# Reshaping a minibinder's interface with flavodoxin

A phenylalanine, flanked by leucines near the end of a helix, marked the binding site on flavodoxin from Acetobacterium. A second helix added more nonpolar surface, bordered by lysines and an aspartate.

Target sequence: MMKTAVIYATKTKHSKKLAEAIGLFLNTTAQDIAKNPALDDVDLLFIVGGIYGGASMPELLSYIKTFEAPMPKYAALVTSCASGSQRQTVVCNILEEKGVKVLDEFVCKGRILFVSATHPNAKDLKAAIDFAQKIVAGV

Starting minibinder, 67 residues: NDPNRMSPEMQREFKRLYHQGLEAIEQGKMTAYEVYQSMRRFVGSNENARRLLEHIAEPWREHAAAQ

Backbone model:
């Protein structure tokens, strides 16, 4: 059984809601990076984060830069952004430089039809759960 | 050991019911309340599944309250 962790970084509650749904689905507790969680013995790490002004939160970048061996083997990115086309590129680069294999990224558009940009709707949560299960099944 | 955890089978079935429910709502075949009640019966006493269902149902309740 792969040990899976879910962390999130958010300026609002949107990434938290996505991360909590994924965590409940995968039987793990989503953890806020602001609480500096320890990620010992993690095989698969989901990183849920928003893009603000074209970039990830500086706090998230600082947090992942502190990762030391043993690293998670794999990561998967869950990204919220208004345009639907922006990704956690710097997060991905840092992780790959540290030897973590980034498997895939799901981007949740903040202006997806049928939802307010301030709250994930049911379709966003469904898509995040689908992504999480696809990632788990592929490892 | 843990009645709060979803088994792999329950994870697959939860996902299947959720997908079918959203499709039924979009097609006008079921209301969000009807889908919620159906899934409520499925999740039974499994705590993670119940909490997830309440989490995903929040947008449904917000939409219904606005109408």

Every structure here was predicted, and every binding outcome was computed from those models rather than measured.

The binder's first helix lay against target Phe25 and the stretch from Ala122 to Gln133. Its third helix covered target Ala21, Leu24 and Leu125, while an N-terminal loop reached Asn27. Each mutant was made from, and compared with, the current lead, meaning the best design up to that point.

## 1. His55→Leu

Predicted binding improved greatly with His55→Leu, which became the current lead. In helix 3, histidine had touched target Lys17, Glu20 and Ala21 and hydrogen-bonded to the Lys17 backbone. Leucine kept only Glu20 and Ala21, but binder Lys15 gained contact with target Phe25 and Ile129. Nonpolar packing probably suited this spot better than a polar ring.

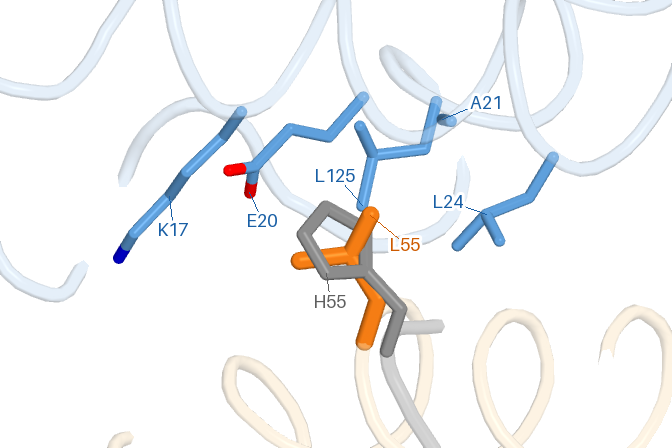
His55→Leu, with the old side chain gray, the new one orange, and target Lys17, Glu20, Ala21, Leu24 and Leu125 blue. The close-ups each come from a single predicted structure, whose polar contacts are dashed; a bond that most other predictions lack is treated as absent in the text.

## 2. Glu26→Val/Glu62→Phe

The Glu26→Val/Glu62→Phe mutant ranked far worse. Glu26 in helix 1 had formed a salt bridge with target Lys123, whereas valine found no lasting partner. Position 62 in helix 3 made no steady target contact before or after. The lost charge pair was the likelier cause, although this mutant could not separate the replacements.

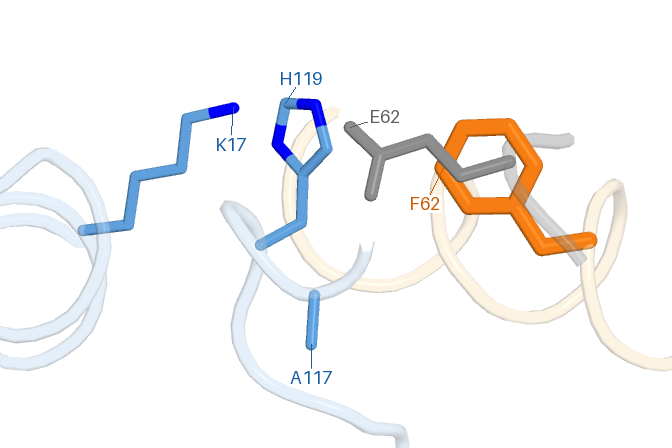
Glu62→Phe, with target Lys17, Ala117 and His119.

## 3. Glu26→Met

On its own, Glu26→Met was expected to reduce affinity sharply. Methionine also gave up the salt bridge to target Lys123 and made no stable contact in return. This suggested that position 26 needed its negative charge more than a long side chain.

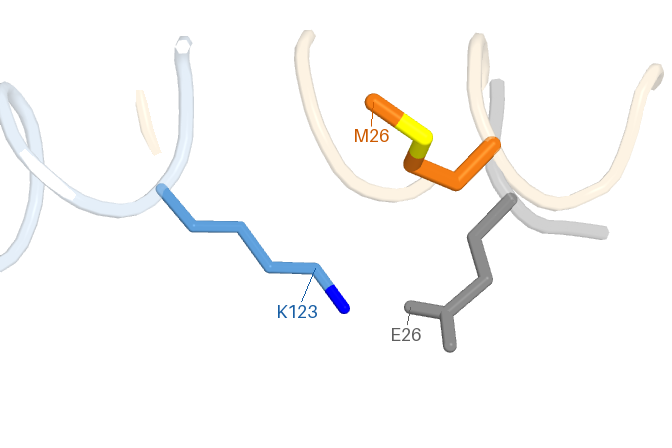
Glu26→Met, with target Lys123.

## 4. Gln11→Asn/Leu22→Ile

With Gln11→Asn/Leu22→Ile, both in helix 1, predicted binding fell steeply. Gln11 had rested against target Phe25 and hydrogen-bonded to its backbone, while Leu22 had touched Ala122, Lys123 and Lys126. The mutant could not be placed reliably on the target, so neither the shorter amide nor the altered branching could be singled out.

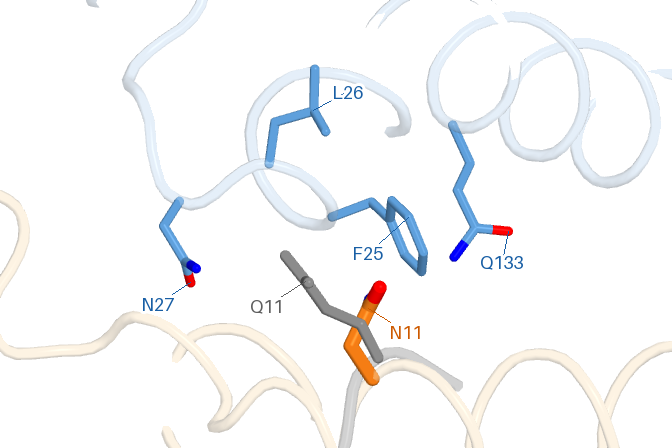
Gln11→Asn, overlaid on the earlier design's pose, with target Phe25, Leu26, Asn27 and Gln133.

## 5. Gln11→Met

The modelled interface deteriorated markedly with Gln11→Met. Methionine still touched target Phe25 but lacked the amide that had bonded to its backbone, and binder Lys15 lost contact with target Phe25 and Ile129. Because methionine and glutamine are similar in size, the result pointed to the hydrogen bond.

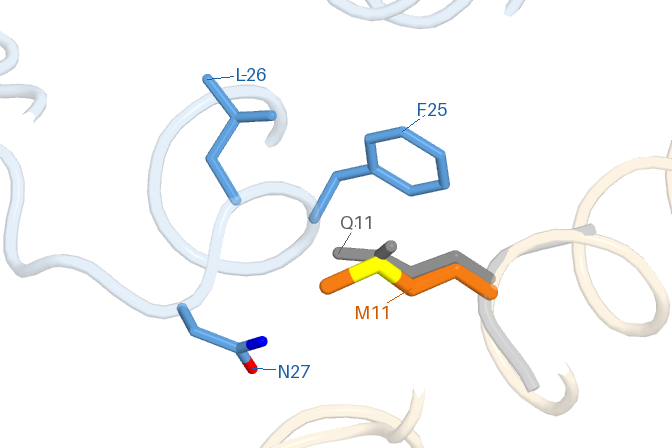
Gln11→Met, with target Phe25, Leu26 and Asn27.

## 6. Leu55→Phe

Leu55→Phe ranked far below the current lead. Leucine had fitted against target Glu20 and Ala21, but phenylalanine yielded no dependable model of the complex. A rigid aromatic ring may have been too bulky so close to the target helix.

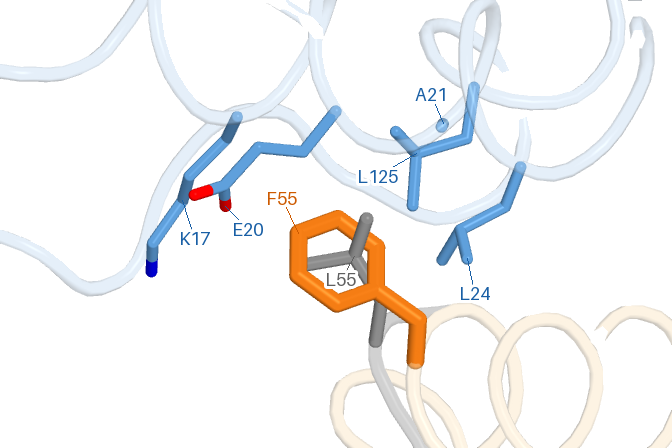
Leu55→Phe, with target Lys17, Glu20, Ala21, Leu24 and Leu125.

## 7. Met6→Gly

Met6→Gly greatly reduced predicted binding. This loop methionine had leaned on target Phe25 while its backbone hydrogen-bonded to Asn27, and with glycine the binder's placement became uncertain. Removing the side chain plausibly both uncovered Phe25 and loosened the loop.

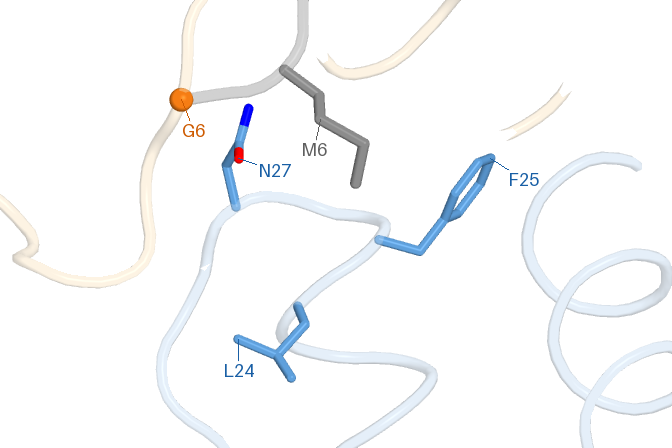
Met6→Gly, with target Leu24, Phe25 and Asn27.

## 8. Pro59→Met

Predicted binding was essentially unchanged by Pro59→Met, which was not carried forward. Proline in helix 3 had touched target Asn121, and methionine also reached Lys17, Ala122 and Leu125. Meanwhile, binder Tyr18 lost its packing against target Ala122 and Ile129, so gains in one place may have been cancelled in another.

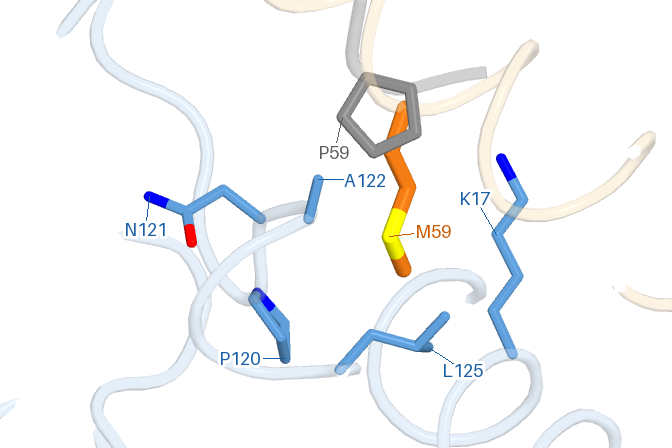
Pro59→Met, with target Lys17, Pro120, Asn121, Ala122 and Leu125.

## 9. Leu52→Met

Leu52→Met caused a large deterioration in the modelled interface. From helix 3, leucine had nestled among target Ala21, Leu24, Phe25 and Ile129, whereas methionine only grazed Glu20 and Leu24. The binder shifted, bringing helix 1 onto target Leu24 and costing the loop contacts with Phe25 and Asn27. Leucine's branched shape apparently helped hold the binder in register.

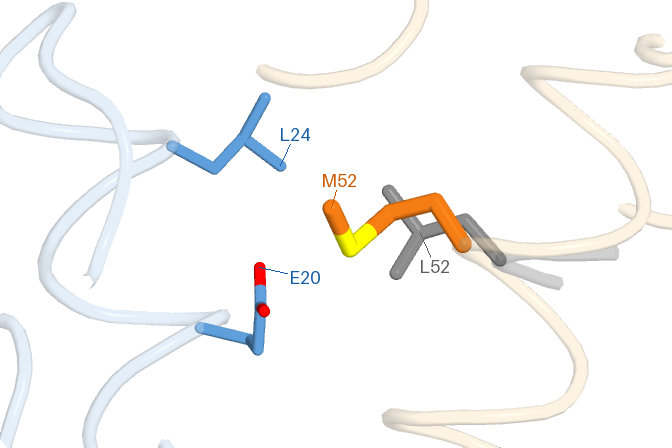
Leu52→Met, with the old binder overlaid on the new pose beside target Glu20 and Leu24.

## 10. Gln11→Arg

Gln11→Arg was expected to reduce affinity severely. Arginine stayed against target Phe25 without bonding to its backbone, and binder Lys15 lost a hydrogen bond to target Gln133. Arginine can donate hydrogen bonds, but its length and geometry seemed ill suited to this one.

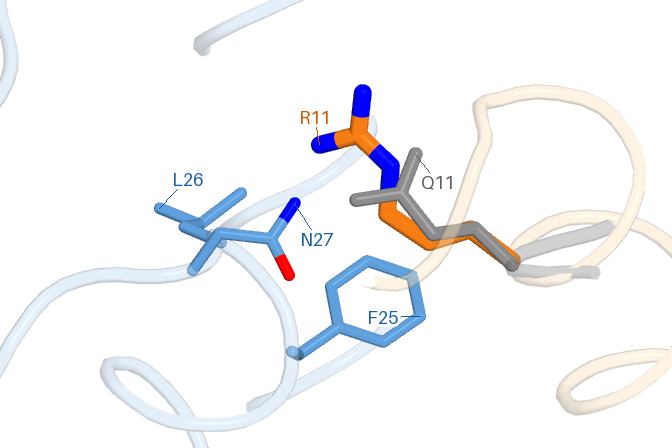
Gln11→Arg, with target Phe25, Leu26 and Asn27.

## 11. Ile56→Trp

The Ile56→Trp mutant ranked much worse. Tryptophan in helix 3 traded isoleucine's contact with target Leu125 for contact with Ala122 and a hydrogen bond to its backbone. Binder Tyr18 lost its packing against Ala122, and Lys15 its contact with target Ile129. The new bond evidently could not repay the disturbed packing.

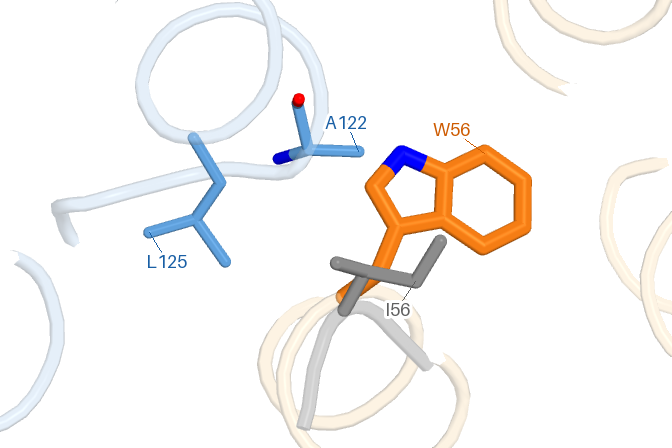
Ile56→Trp, with target Ala122 and Leu125.

## 12. Arg5→Glu/Lys15→Leu

Arg5→Glu/Lys15→Leu was expected to enhance affinity, and both replacements joined Leu55 in the current lead. In the loop, Glu5 still touched target Asn27 but lacked arginine's hydrogen bond to its backbone. In helix 1, Leu15 gave up lysine's salt bridge to target Asp130 and hydrogen bond to Gln133, while lying against Phe25, Lys126, Ile129 and Gln133. Leucine may have suited this partly nonpolar patch, and a less positive binder may have suited the nearby target lysines, but neither replacement was tested alone.

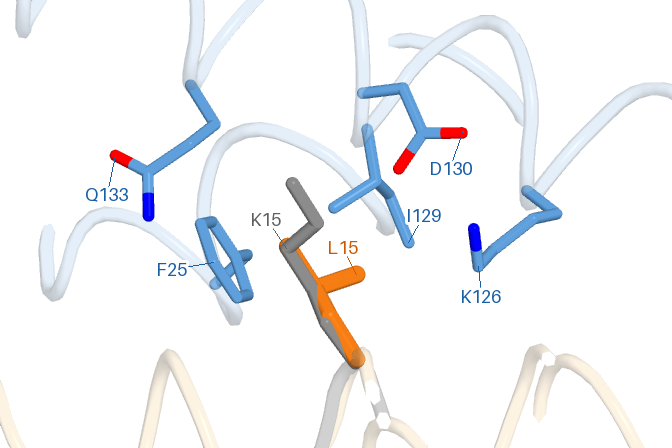
Lys15→Leu, with target Phe25, Lys126, Ile129, Asp130 and Gln133.

## 13. Gln11→Val

Predicted binding dropped heavily with Gln11→Val. No trustworthy arrangement of the complex emerged, but a short, nonpolar valine could not have reproduced glutamine's hydrogen bond to the target Phe25 backbone. That reading agreed with the earlier replacements here.

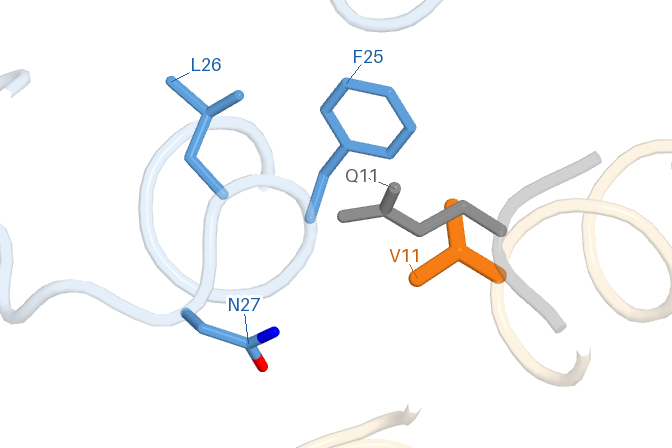
Gln11→Val, with target Phe25, Leu26 and Asn27.

## 14. Tyr18→Phe

Tyr18→Phe ranked about level with the current lead, so tyrosine stayed. Removing the hydroxyl from this helix 1 residue erased hydrogen bonds to the backbone of target Ala122 and Lys126, yet the ring still rested on both. Ring packing therefore seemed the main contribution.

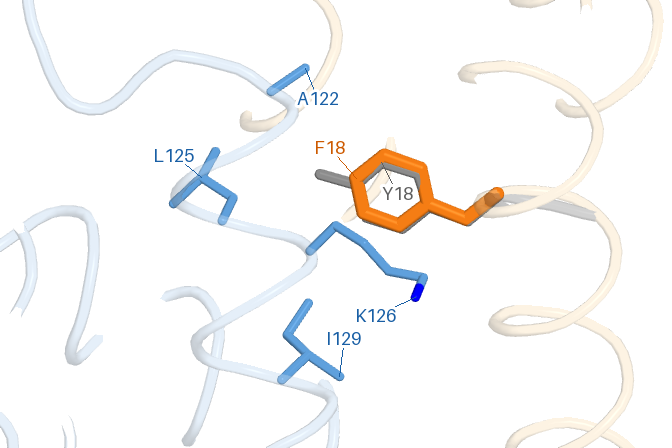
Tyr18→Phe, with target Ala122, Leu125, Lys126 and Ile129.

## 15. Trp60→Ile

The modelled interface improved with Trp60→Ile, which was added to the current lead. Tryptophan in helix 3 had pressed against target Ala122, which isoleucine merely brushed. Binder Leu15, His19 and Pro59 gained contacts with target Asp130, Lys126 and Leu125, respectively. However, binder Leu15 and Leu22 parted from target Lys126, and Glu58 lost a salt bridge to target Lys17. A smaller side chain may have let the helices settle, but these mixed changes gave no clear explanation.

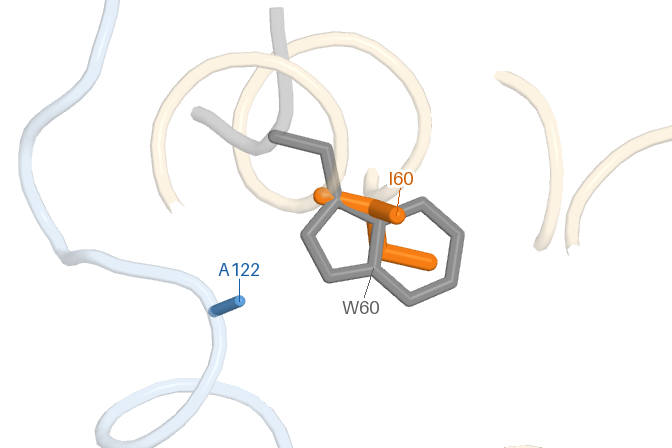
Trp60→Ile, with target Ala122.

## 16. Leu22→Pro/Leu55→Ala

Leu22→Pro/Leu55→Ala reduced predicted binding by a wide margin. Leu22 had touched target Ala122, and Leu55 had covered Glu20, Ala21 and Leu125, but the mutant's position was unresolved. Proline could have distorted helix 1, and alanine could have left a gap under helix 3. Their effects were not separated.

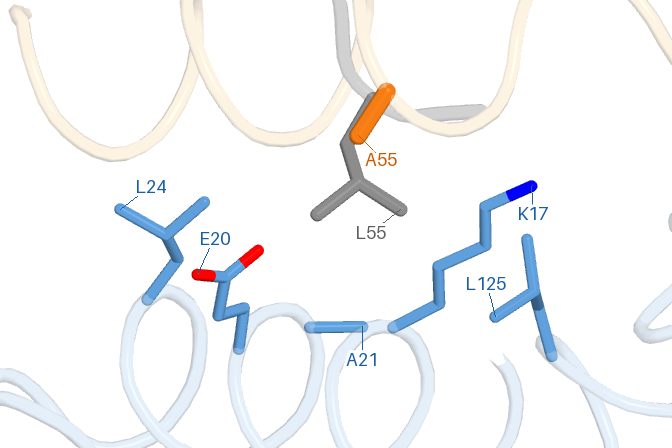
Leu55→Ala, with target Lys17, Glu20, Ala21, Leu24 and Leu125.

## 17. Arg51→Trp

Arg51→Trp ranked far worse than the current lead. Arginine in helix 3 had lain against target Leu24, and tryptophan left the complex without a reliable model. A flexible side chain may have fitted where a broad ring could not.

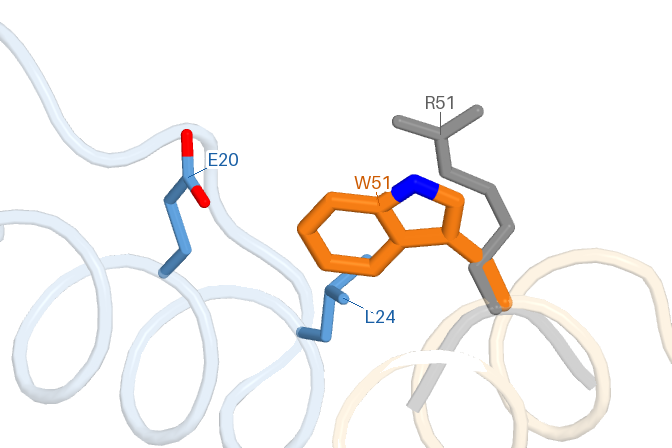
Arg51→Trp, overlaid on the earlier design's pose, with target Glu20 and Leu24.

## The resulting design

The best design combined Arg5→Glu/Lys15→Leu/His55→Leu/Trp60→Ile. It ranked far better than the start, and its interface was predicted with confidence.

Final sequence: NDPNEMSPEMQREFLRLYHQGLEAIEQGKMTAYEVYQSMRRFVGSNENARRLLELIAEPIREHAAAQ

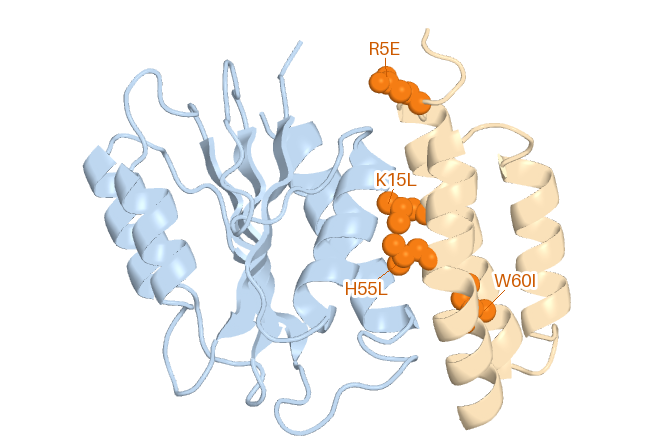
The whole final complex, with the target pale blue, the binder pale orange and the side chains that differ from the start as orange spheres.

## What the predictions favored

The models favored closely fitted aliphatic side chains over the target's nonpolar patch: binder Leu52 among Ala21, Leu24, Phe25 and Ile129, binder Leu55 beside Ala21, and binder Ile56 on Leu125. Isoleucine was preferred to tryptophan at position 60, and either tyrosine or phenylalanine served at 18. Binder Leu15 and Glu5 were supported as a pair.

Around that patch, the predictions favored binder Met6 against target Phe25, Gln11 bonded to the Phe25 backbone, and an acidic residue at 26 facing target Lys123. Other polar contacts, including those of binder Lys15, Tyr18 and His55, appeared dispensable.

The predictions argued against large aromatic rings at binder positions 51, 55 and 56, methionine at 52, glycine at 6, an uncharged residue at 26, and every replacement tried at 11. Added hydrophobicity was expected to help only where the shape fitted and the key polar contacts survived.